# Designing a minibinder for RNA pyrophosphohydrolase

The target is RNA pyrophosphohydrolase from Anaerolineae.

Target sequence: MLRLLYLAYNLYIFIFRPVTVGVRVILAKEGRVLLVRHTYREGWHLPGGGIQRRETVETAARREVREEAGAEVGKVQLVGVYSNLEGYASGHNILFASEDFEIVGKPDREIAEARFFARDELPPDMFAGHRRKAEEYLDGEIPSNTGAW

Starting binder: MSAFERLAKALAKKLRDDPKAFNALLEFYLELKEAHVKAEYKKRGLPFDPDSYAELKDFYRGQARAILKDFIREELGQ

Folding the sequences together gives this model.
């Protein structure tokens, strides 16, 4: 099979795809959540990303946490699925949380910083949906396992 | 091994070993995606807000990154 043509095809479909899905993870300990900041843009956000072929959403969540935060997760909880429906497109966040994790290495090279923030220290340049879910989680107030991001 | 196969392996190795090359290709496709999204917003009479789009762009980056990582993994025998 011509793998190069397959790559071009998948990237072409990516350009026109109106619906996306990804994973996000709240790593929380002692009233603080772990946020990451990439080298290539400003803004703090929850670790997470896309789902690779032939992996479960939980596996994707664990992989993203290892890559972006240098963390290995023990117990992990599916919190819910939350949707951003702005404009013509849809983005669905599969949100996990864990309080059972260890920092075991360094984040990948694309991560400028990974840092814990207390509830009252959440940075003002955090992505709005990420901020909202982190606040709801730390406050014990996530109202449902589905809804708005 | 065919010329296409040699090119695919060379590209996969370059993308694996050179973060600048990887990020350049990723940003190229993110620019194309953004152009498409802007066109769809315009077609629907919706204002394009760069700040609102930043979070969607993060979704799209993750998806495109996964496609590139899958390609690298499949070409190099992961």
């Amino acid at each position: 099979m011509l793998r190069l043509l397959y790559l071009a095809y998948n990237l072409y479909i990516f350009i026109f795809r109106p619906v996306t899905v990804g994973v996000r993870v709240i790593l929380a300990k002692e009233g603080r959540v772990l946020l990451v900041r990439h080298t290539y843009r400003e803004g703090w956000h929850l670790p997470g990303g896309g789902i690779q072929r032939r992996e479960t959403v939980e596996t994707a969540a664990r992989r993203e946490v290892r890559e972006e935060a240098g963390a290995e997760v023990g117990k992990v909880q599916l919190v819910g699925v939350y949707s951003n429906l702005e404009g013509y497109a849809s983005g669905h966040n599969i949100l996990f949380a864990s309080e059972d994790f260890e920092i075991v290495g360094k984040p990948d090279r694309e991560i400028a910083e990974a840092r814990f923030f207390a509830r009252d220290e959440l940075p003002p340049d955090m992505f709005a949906g990420h901020r909202r879910k982190a606040e709801e989680y730390l406050d014990g107030e996530i109202p449902s396992n589905t809804g708005a991001w | 091994m065919s010329a296409f196969e040699r090119l695919a392996k060379a590209l996969a190795k370059k993308l694996r070993d050179d973060p600048k090359a990887f990020n350049a290709l990723l940003e190229f496709y993110l620019e194309l995606k953004e152009a498409h999204v802007k066109a769809e917003y315009k077609k629907r009479g919706l204002p394009f807000d760069p700040d609102s789009y930043a979070e969607l762009k993060d979704f799209y980056r993750g998806q495109a990154r996964a496609i590139l990582k899958d390609f690298i993994r499949e070409e190099l025998g992961q």

All structures and outcomes described here are computed predictions, and none has been measured in an experiment.

## Binder helix 3 across the target's surface

Q: What happens when p.Phe59Glu replaces an aromatic ring with an acid in the binder's helix 3?

A: The mutant comes out ahead of the starting design in the prediction. Phe59 lies against target Val21, Gly22, Gly91, His92 and Asn93, whereas Glu59 hydrogen-bonds to Asn93, suggesting that this partly polar site suits a hydrogen-bond acceptor. Elsewhere, binder Tyr41 gains a hydrogen bond to the backbone of target Glu86, and binder Arg65 loses its salt bridge to target Asp108. This mutant becomes the baseline, the design on which further substitutions are made and judged.

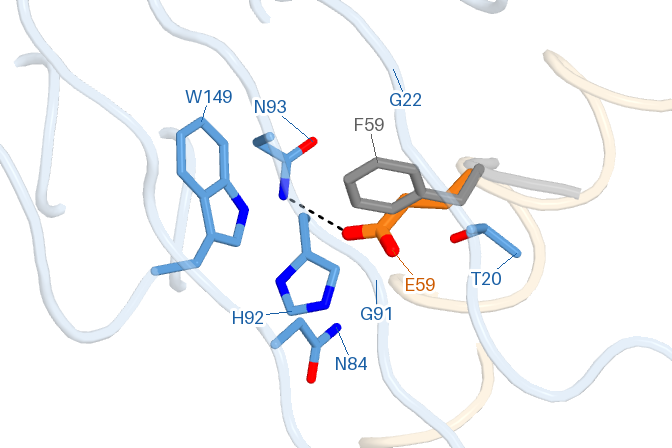
The p.Phe59Glu site, with the old side chain in gray, the new one in orange, and target residues including Asn84, His92 and Asn93 in blue. Dashes in these pictures mark polar contacts in a single prediction; a bond that most other predictions lack is treated as absent in the text.

Q: Farther along helix 3, how does the larger side chain of p.Ala66Leu fare?

A: It brings a large predicted loss. Ala66 sits against target Gly50 and Gln52, while the mutant cannot be placed on the target with confidence. There may be too little room for leucine, though no reliable structure confirms this. Alanine stays.

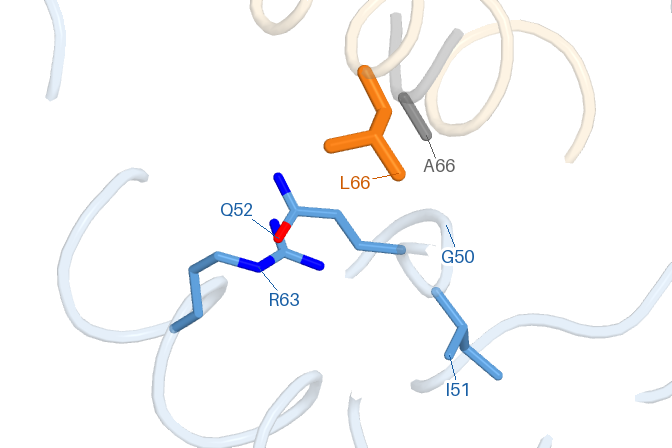
The p.Ala66Leu site with target Gly50, Ile51 and Gln52.

Q: What does removing a hydroxyl from helix 3 with p.Tyr60Phe do?

A: The result is a predicted gain, and Phe60 joins the baseline. The ring keeps tyrosine's contacts with target Phe14 and Thr20 and adds Pro18 and Ala89. Binder Leu56 also settles against target Ala89 and Ser90, and binder Gln63 gains a hydrogen bond to target Thr20. Without the hydroxyl, the ring probably fits this largely nonpolar patch more closely.

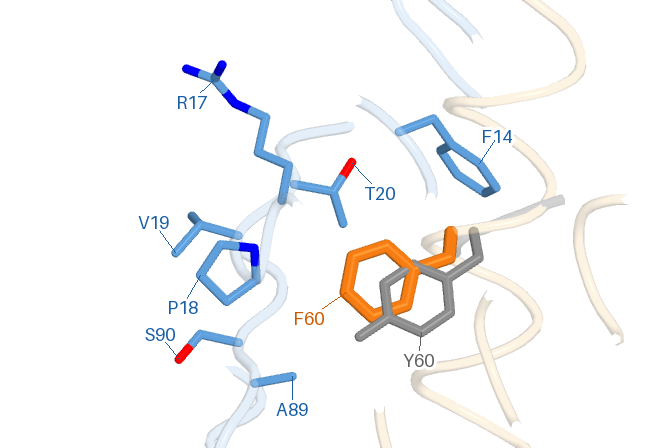
The p.Tyr60Phe substitution among target Phe14, Pro18, Thr20 and Ala89.

Q: Does it matter if p.Arg73Gln removes a positive charge late in helix 3?

A: The prediction is essentially unchanged. Arg73 hydrogen-bonds to target Gln52, which glutamine only grazes, so that bond seems to contribute little. The baseline keeps arginine.

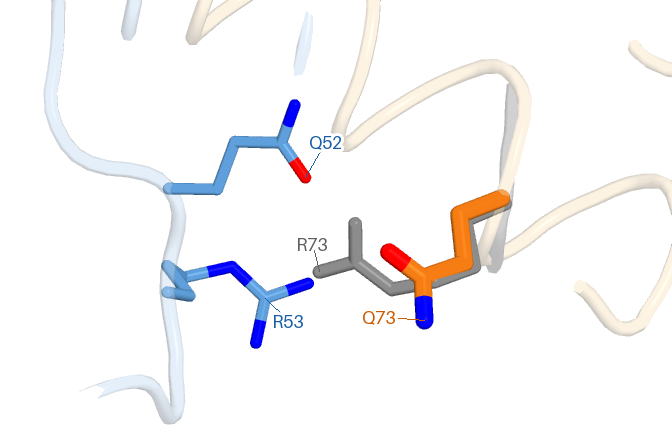
The p.Arg73Gln site beside target Gln52 and Arg53.

Q: How does p.Asp58His, trading an acid for an imidazole in helix 3, compare?

A: It comes out far behind in the prediction and is dropped. Asp58 forms salt bridges with target Arg24 and Arg41 and rests against Phe127. Histidine keeps the Phe127 contact and hydrogen-bonds to target Arg24 and His45, but the salt bridges disappear, as does the hydrogen bond from binder Glu59 to target Asn84. A mostly neutral ring apparently cannot replace a negative charge beside these arginines.

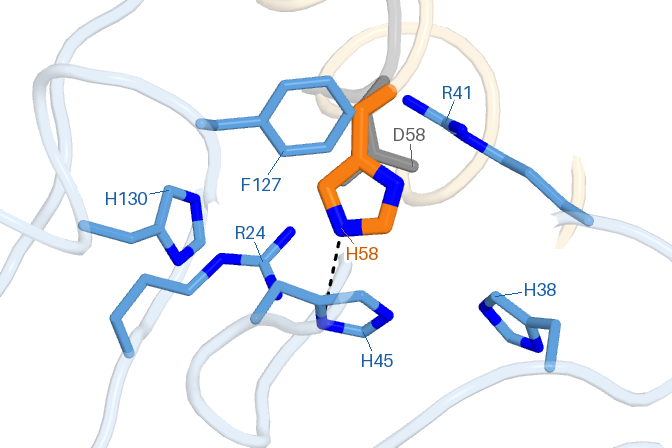
The p.Asp58His substitution with target Arg24, Arg41, His45 and Phe127.

Q: What if p.Gln63Leu makes the middle of helix 3 more hydrophobic?

A: A predicted loss follows, so glutamine remains. Gln63 touches target Phe14 and Thr20 and hydrogen-bonds to the latter, while leucine retains only Phe14. The cost could come from the missing Thr20 contacts or from placing a branched, nonpolar group in partly polar surroundings.

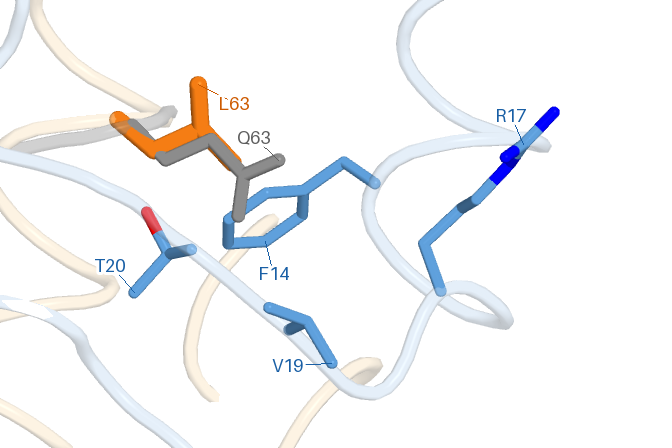
The p.Gln63Leu site near target Phe14, Arg17 and Thr20.

Q: What comes of adding a hydroxyl toward the end of helix 3 with p.Phe71Tyr?

A: Mutant and baseline are about level in the prediction. Either ring leans on target Leu7, and the hydroxyl finds no new partner. Phe71 is retained.

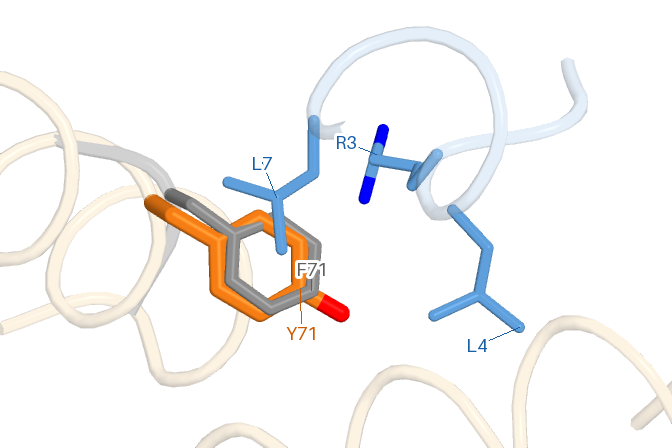
The p.Phe71Tyr substitution with target Arg3, Leu4 and Leu7.

## The target's N-terminal helix

Q: In the binder's helix 1, what is the effect of exchanging a ring for a short acid with p.Phe4Asp?

A: This is a predicted gain, and Asp4 is carried forward. Phe4 only brushes target Leu4, whereas aspartate contacts target Met1 and Arg3 and hydrogen-bonds to their backbone. Binder Glu5 gains a salt bridge to target Arg3, and binder Ala8 now touches that arginine too. The start of a helix exposes backbone NH groups, which plausibly explains why a carboxylate suits this spot.

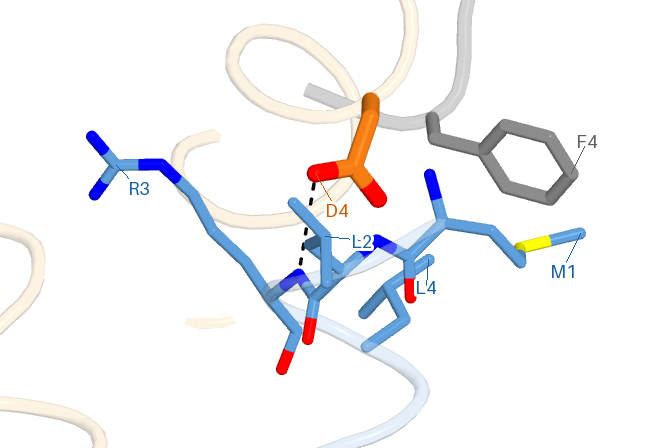
The p.Phe4Asp site alongside target Met1, Leu2, Arg3 and Leu4.

Q: How does the design respond when p.Ala64Leu enlarges a side chain in the middle of helix 3?

A: It comes out ahead in the prediction, and the baseline takes on Leu64. Both alanine and leucine contact target Phe14, but leucine may cover the ring more fully. Binder Arg65 also loses both an unfavorable approach to target Arg63 and a salt bridge to target Glu67, so the gain may involve more than local packing.

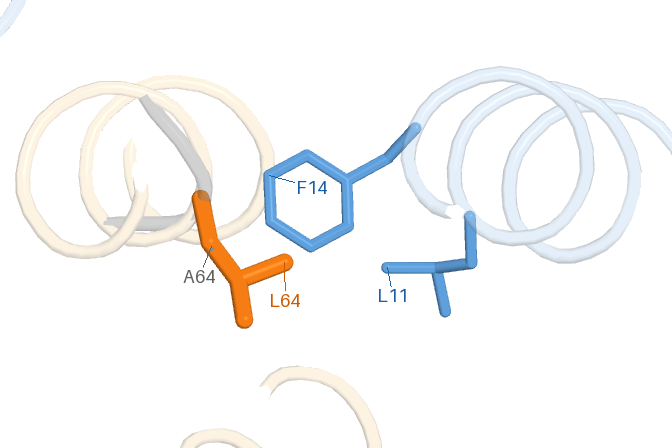
The p.Ala64Leu substitution next to target Leu11 and Phe14.

## The target's loops beside helix 3

Q: What does p.Arg65Tyr, replacing a charge with an aromatic ring in helix 3, change?

A: It yields no clear predicted gain or loss. The salt bridge to target Glu110 becomes a hydrogen bond, and binder Gly62 gains a backbone-to-backbone hydrogen bond with target Gly50. These changes may offset each other. Arg65 stays.

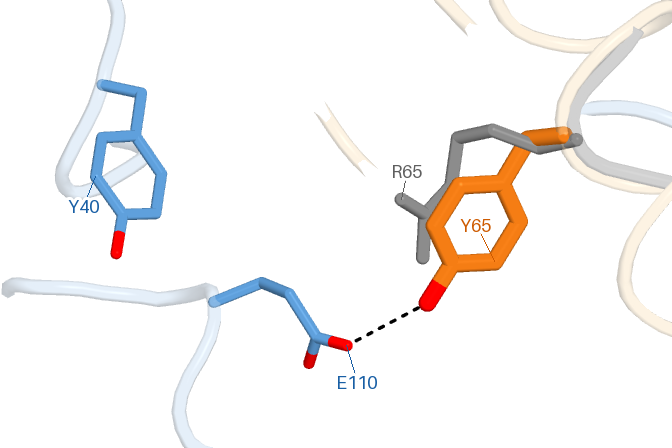
The p.Arg65Tyr site with target Tyr40 and Glu110.

Q: Early in helix 3, what happens with p.Ala54Trp?

A: The predicted loss is large, and the substitution is discarded. Alanine scarcely reaches target Phe127, while tryptophan lies against both Phe127 and Arg41. Binder Lys69 gains a salt bridge to target Glu67, but binder Glu55 loses its hydrogen bond to the backbone of target Ala128. The added bulk may disturb the neighboring polar interactions.

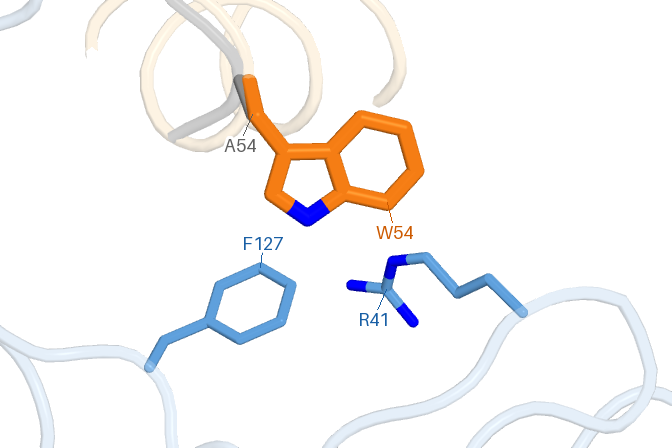
The p.Ala54Trp substitution beside target Arg41 and Phe127.

Q: Where does p.Lys69His, later in the same helix, leave the design?

A: It falls behind in the prediction, so lysine is kept. Lys69 makes glancing contact with target Gln52 and Glu110, and histidine only with Gln52. Binder Tyr41 gains a hydrogen bond to target Glu86, while binder Leu46 parts from target Gly87. Losing positive charge near Glu110 may matter, but these contacts do not clearly explain the result.

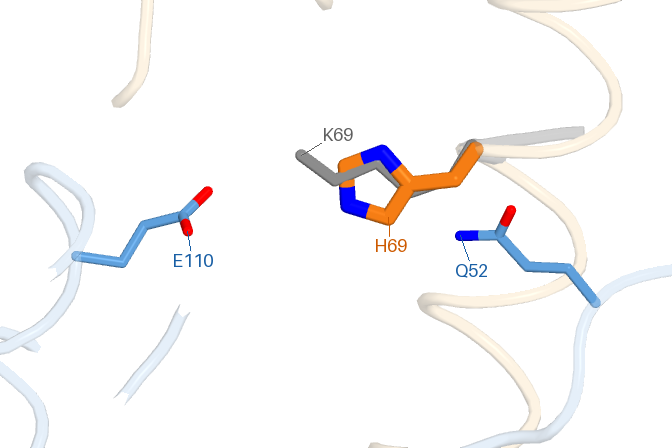
The p.Lys69His site near target Gln52 and Glu110.

Q: Does moving a side-chain branch with p.Leu56Ile, early in helix 3, make a difference?

A: The prediction hardly moves. Both isomers rest on target Glu86, Ala89 and Ser90, suggesting that this surface accepts either shape. Leu56 remains.

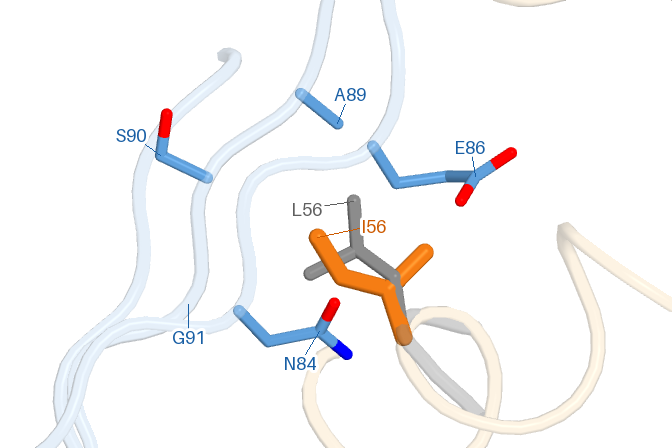
The p.Leu56Ile substitution with target Glu86, Ala89 and Ser90.

Q: Back at binder position 54, how does p.Ala54Phe fare?

A: The mutant comes out far behind in the prediction. Phenylalanine makes fuller contact with target Phe127 than alanine does, while binder Leu46 loses touch with target Gly87. The contacts leave the size of the loss unexplained, but the similar outcome with tryptophan suggests that bulky rings fit poorly here. Ala54 stays.

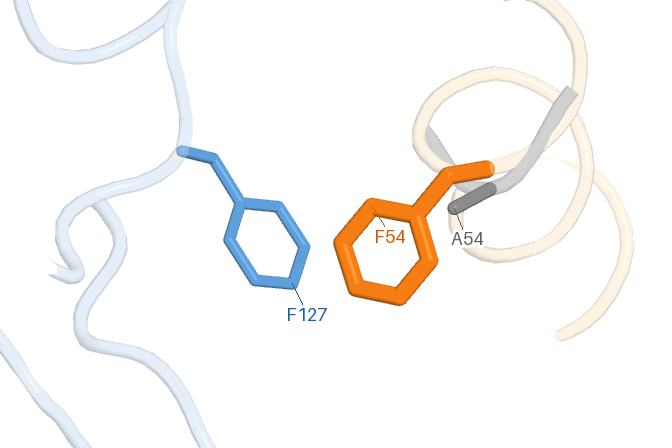
The p.Ala54Phe site next to target Phe127.

## Around the target's first helix and the following strand

Q: What results from shortening a helix 1 side chain in the binder with p.Leu11Val?

A: The predicted outcome is about even, and leucine is retained. It only skims target Leu4 and Leu7, whereas valine sits against target Leu4, as binder Phe71 now does too. These added contacts bring no evident advantage.

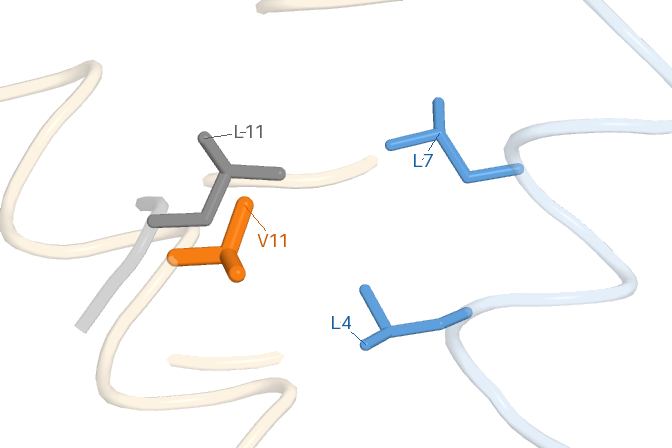
The p.Leu11Val substitution with target Leu4 and Leu7.

Q: In the binder's helix 2, what does the smaller polar side chain of p.His36Asn do?

A: It leaves the prediction much the same. Both residues contact target Ile15 and Phe16, but histidine hydrogen-bonds to target Tyr88 and asparagine to the Ile15 backbone. The new bond may compensate for the old. The baseline keeps His36.

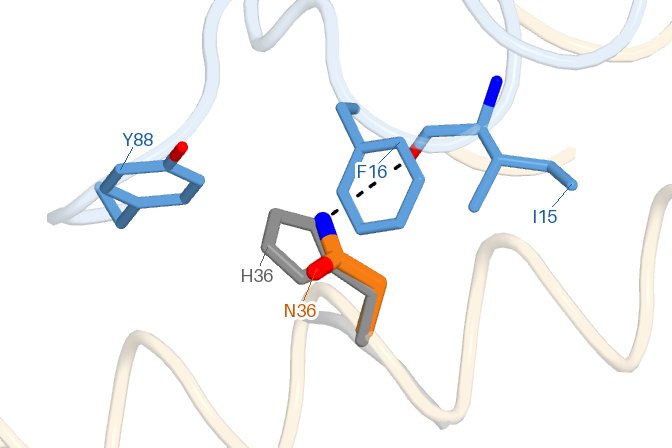
The p.His36Asn site among target Ile15, Phe16 and Tyr88.

Q: What if p.Gln63Ser puts a small polar residue in the middle of helix 3?

A: Neither design clearly leads in the prediction, so Gln63 stays. Serine gives up the hydrogen bond to target Thr20 and only grazes target Phe14, Arg17, Thr20 and Gly50, while binder Glu75 loses contact with target Arg3. The Thr20 bond therefore looks dispensable, and leucine's earlier loss more likely reflects its shape or nonpolar character.

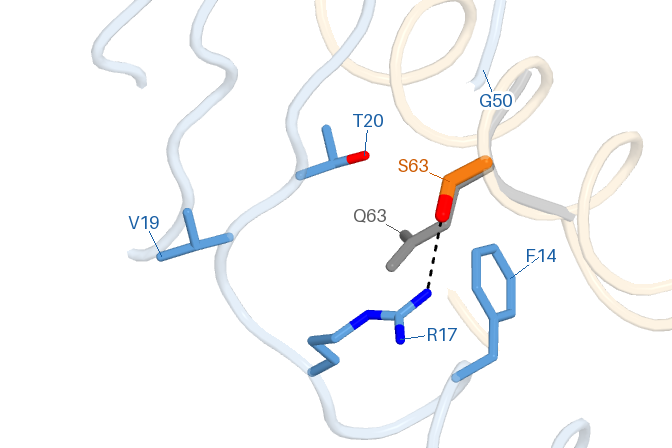
The p.Gln63Ser substitution near target Phe14, Arg17, Thr20 and Gly50.

Q: How does shortening an acid in helix 1 with p.Glu5Asp turn out?

A: There is no appreciable predicted change. Glu5 forms a salt bridge with target Arg3, which Asp5 hardly reaches, and binder Asp4 also stops packing against that arginine. The salt bridge seems unnecessary, although Glu5 remains in the baseline.

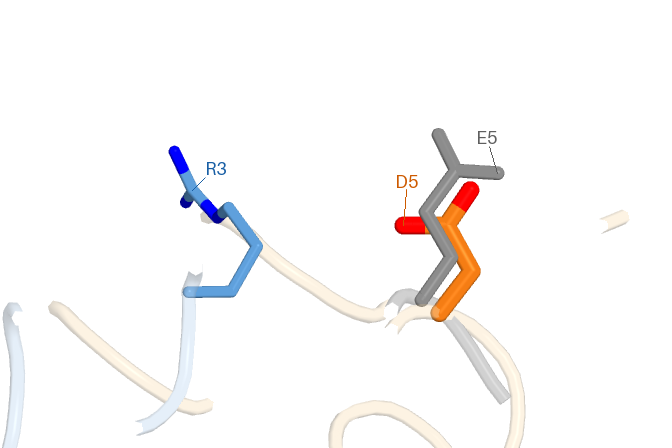
The p.Glu5Asp site beside target Arg3.

Q: What about lengthening the neighboring acid with p.Asp4Glu?

A: The mutant roughly ties with the baseline in the prediction, and Asp4 is kept. Aspartate touches target Arg3 and hydrogen-bonds to its backbone, while glutamate does the same with both Arg3 and Leu4 of the target. Either acid appears able to cap the start of the target's helix.

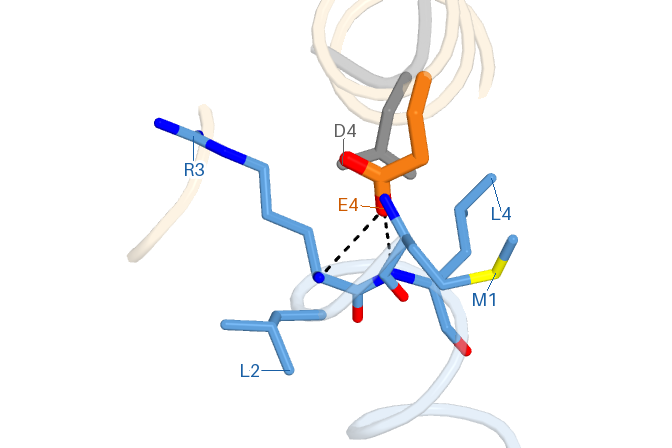
The p.Asp4Glu substitution with target Met1, Leu2, Arg3 and Leu4.

## The interface as a whole

The best design carries p.Phe4Asp, p.Phe59Glu, p.Tyr60Phe and p.Ala64Leu. It comes out far ahead of the starting binder in the prediction, and its interface is modelled with confidence.

Final binder: MSADERLAKALAKKLRDDPKAFNALLEFYLELKEAHVKAEYKKRGLPFDPDSYAELKDEFRGQLRAILKDFIREELGQ

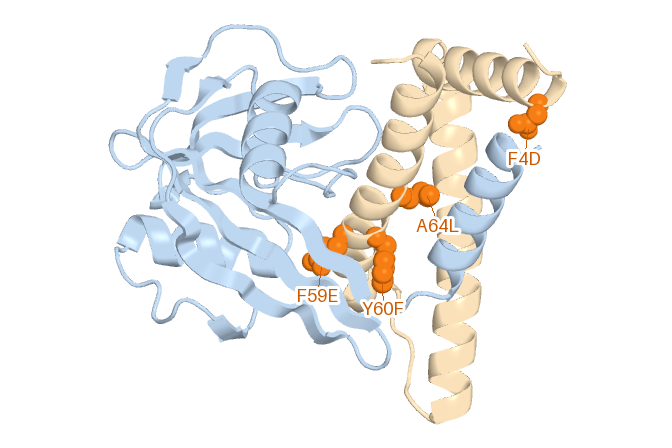
The whole final complex, with the target in pale blue, the binder in pale orange, and side chains that differ from the start as orange spheres.

The predictions favor a binder whose helix 3 presents an acidic patch next to a hydrophobic one. Binder Asp58 pairs with target Arg24 and Arg41, and binder Glu59 hydrogen-bonds to target Asn84 and Asn93. Beside them, nonpolar Phe60 and Leu64 cover target Phe14. In helix 1, either acid at position 4 suits the backbone at the start of the target's first helix. Helix 2 contributes contacts with target Ile15 and Tyr88, and binder Glu55 hydrogen-bonds to target Trp149, though these interactions are largely untested.

The predictions disfavor bulky rings at binder position 54 and leucine at 66, where alanine is preferred in each case, and they argue against replacing the acid at 58 with histidine. Leucine at 63 and histidine at 69 are also best avoided: position 63 does better with polar glutamine or serine, and 69 with lysine. Binder positions 5, 11, 36, 56, 65, 71 and 73 each tolerate the alternative tried, with no clear predicted benefit.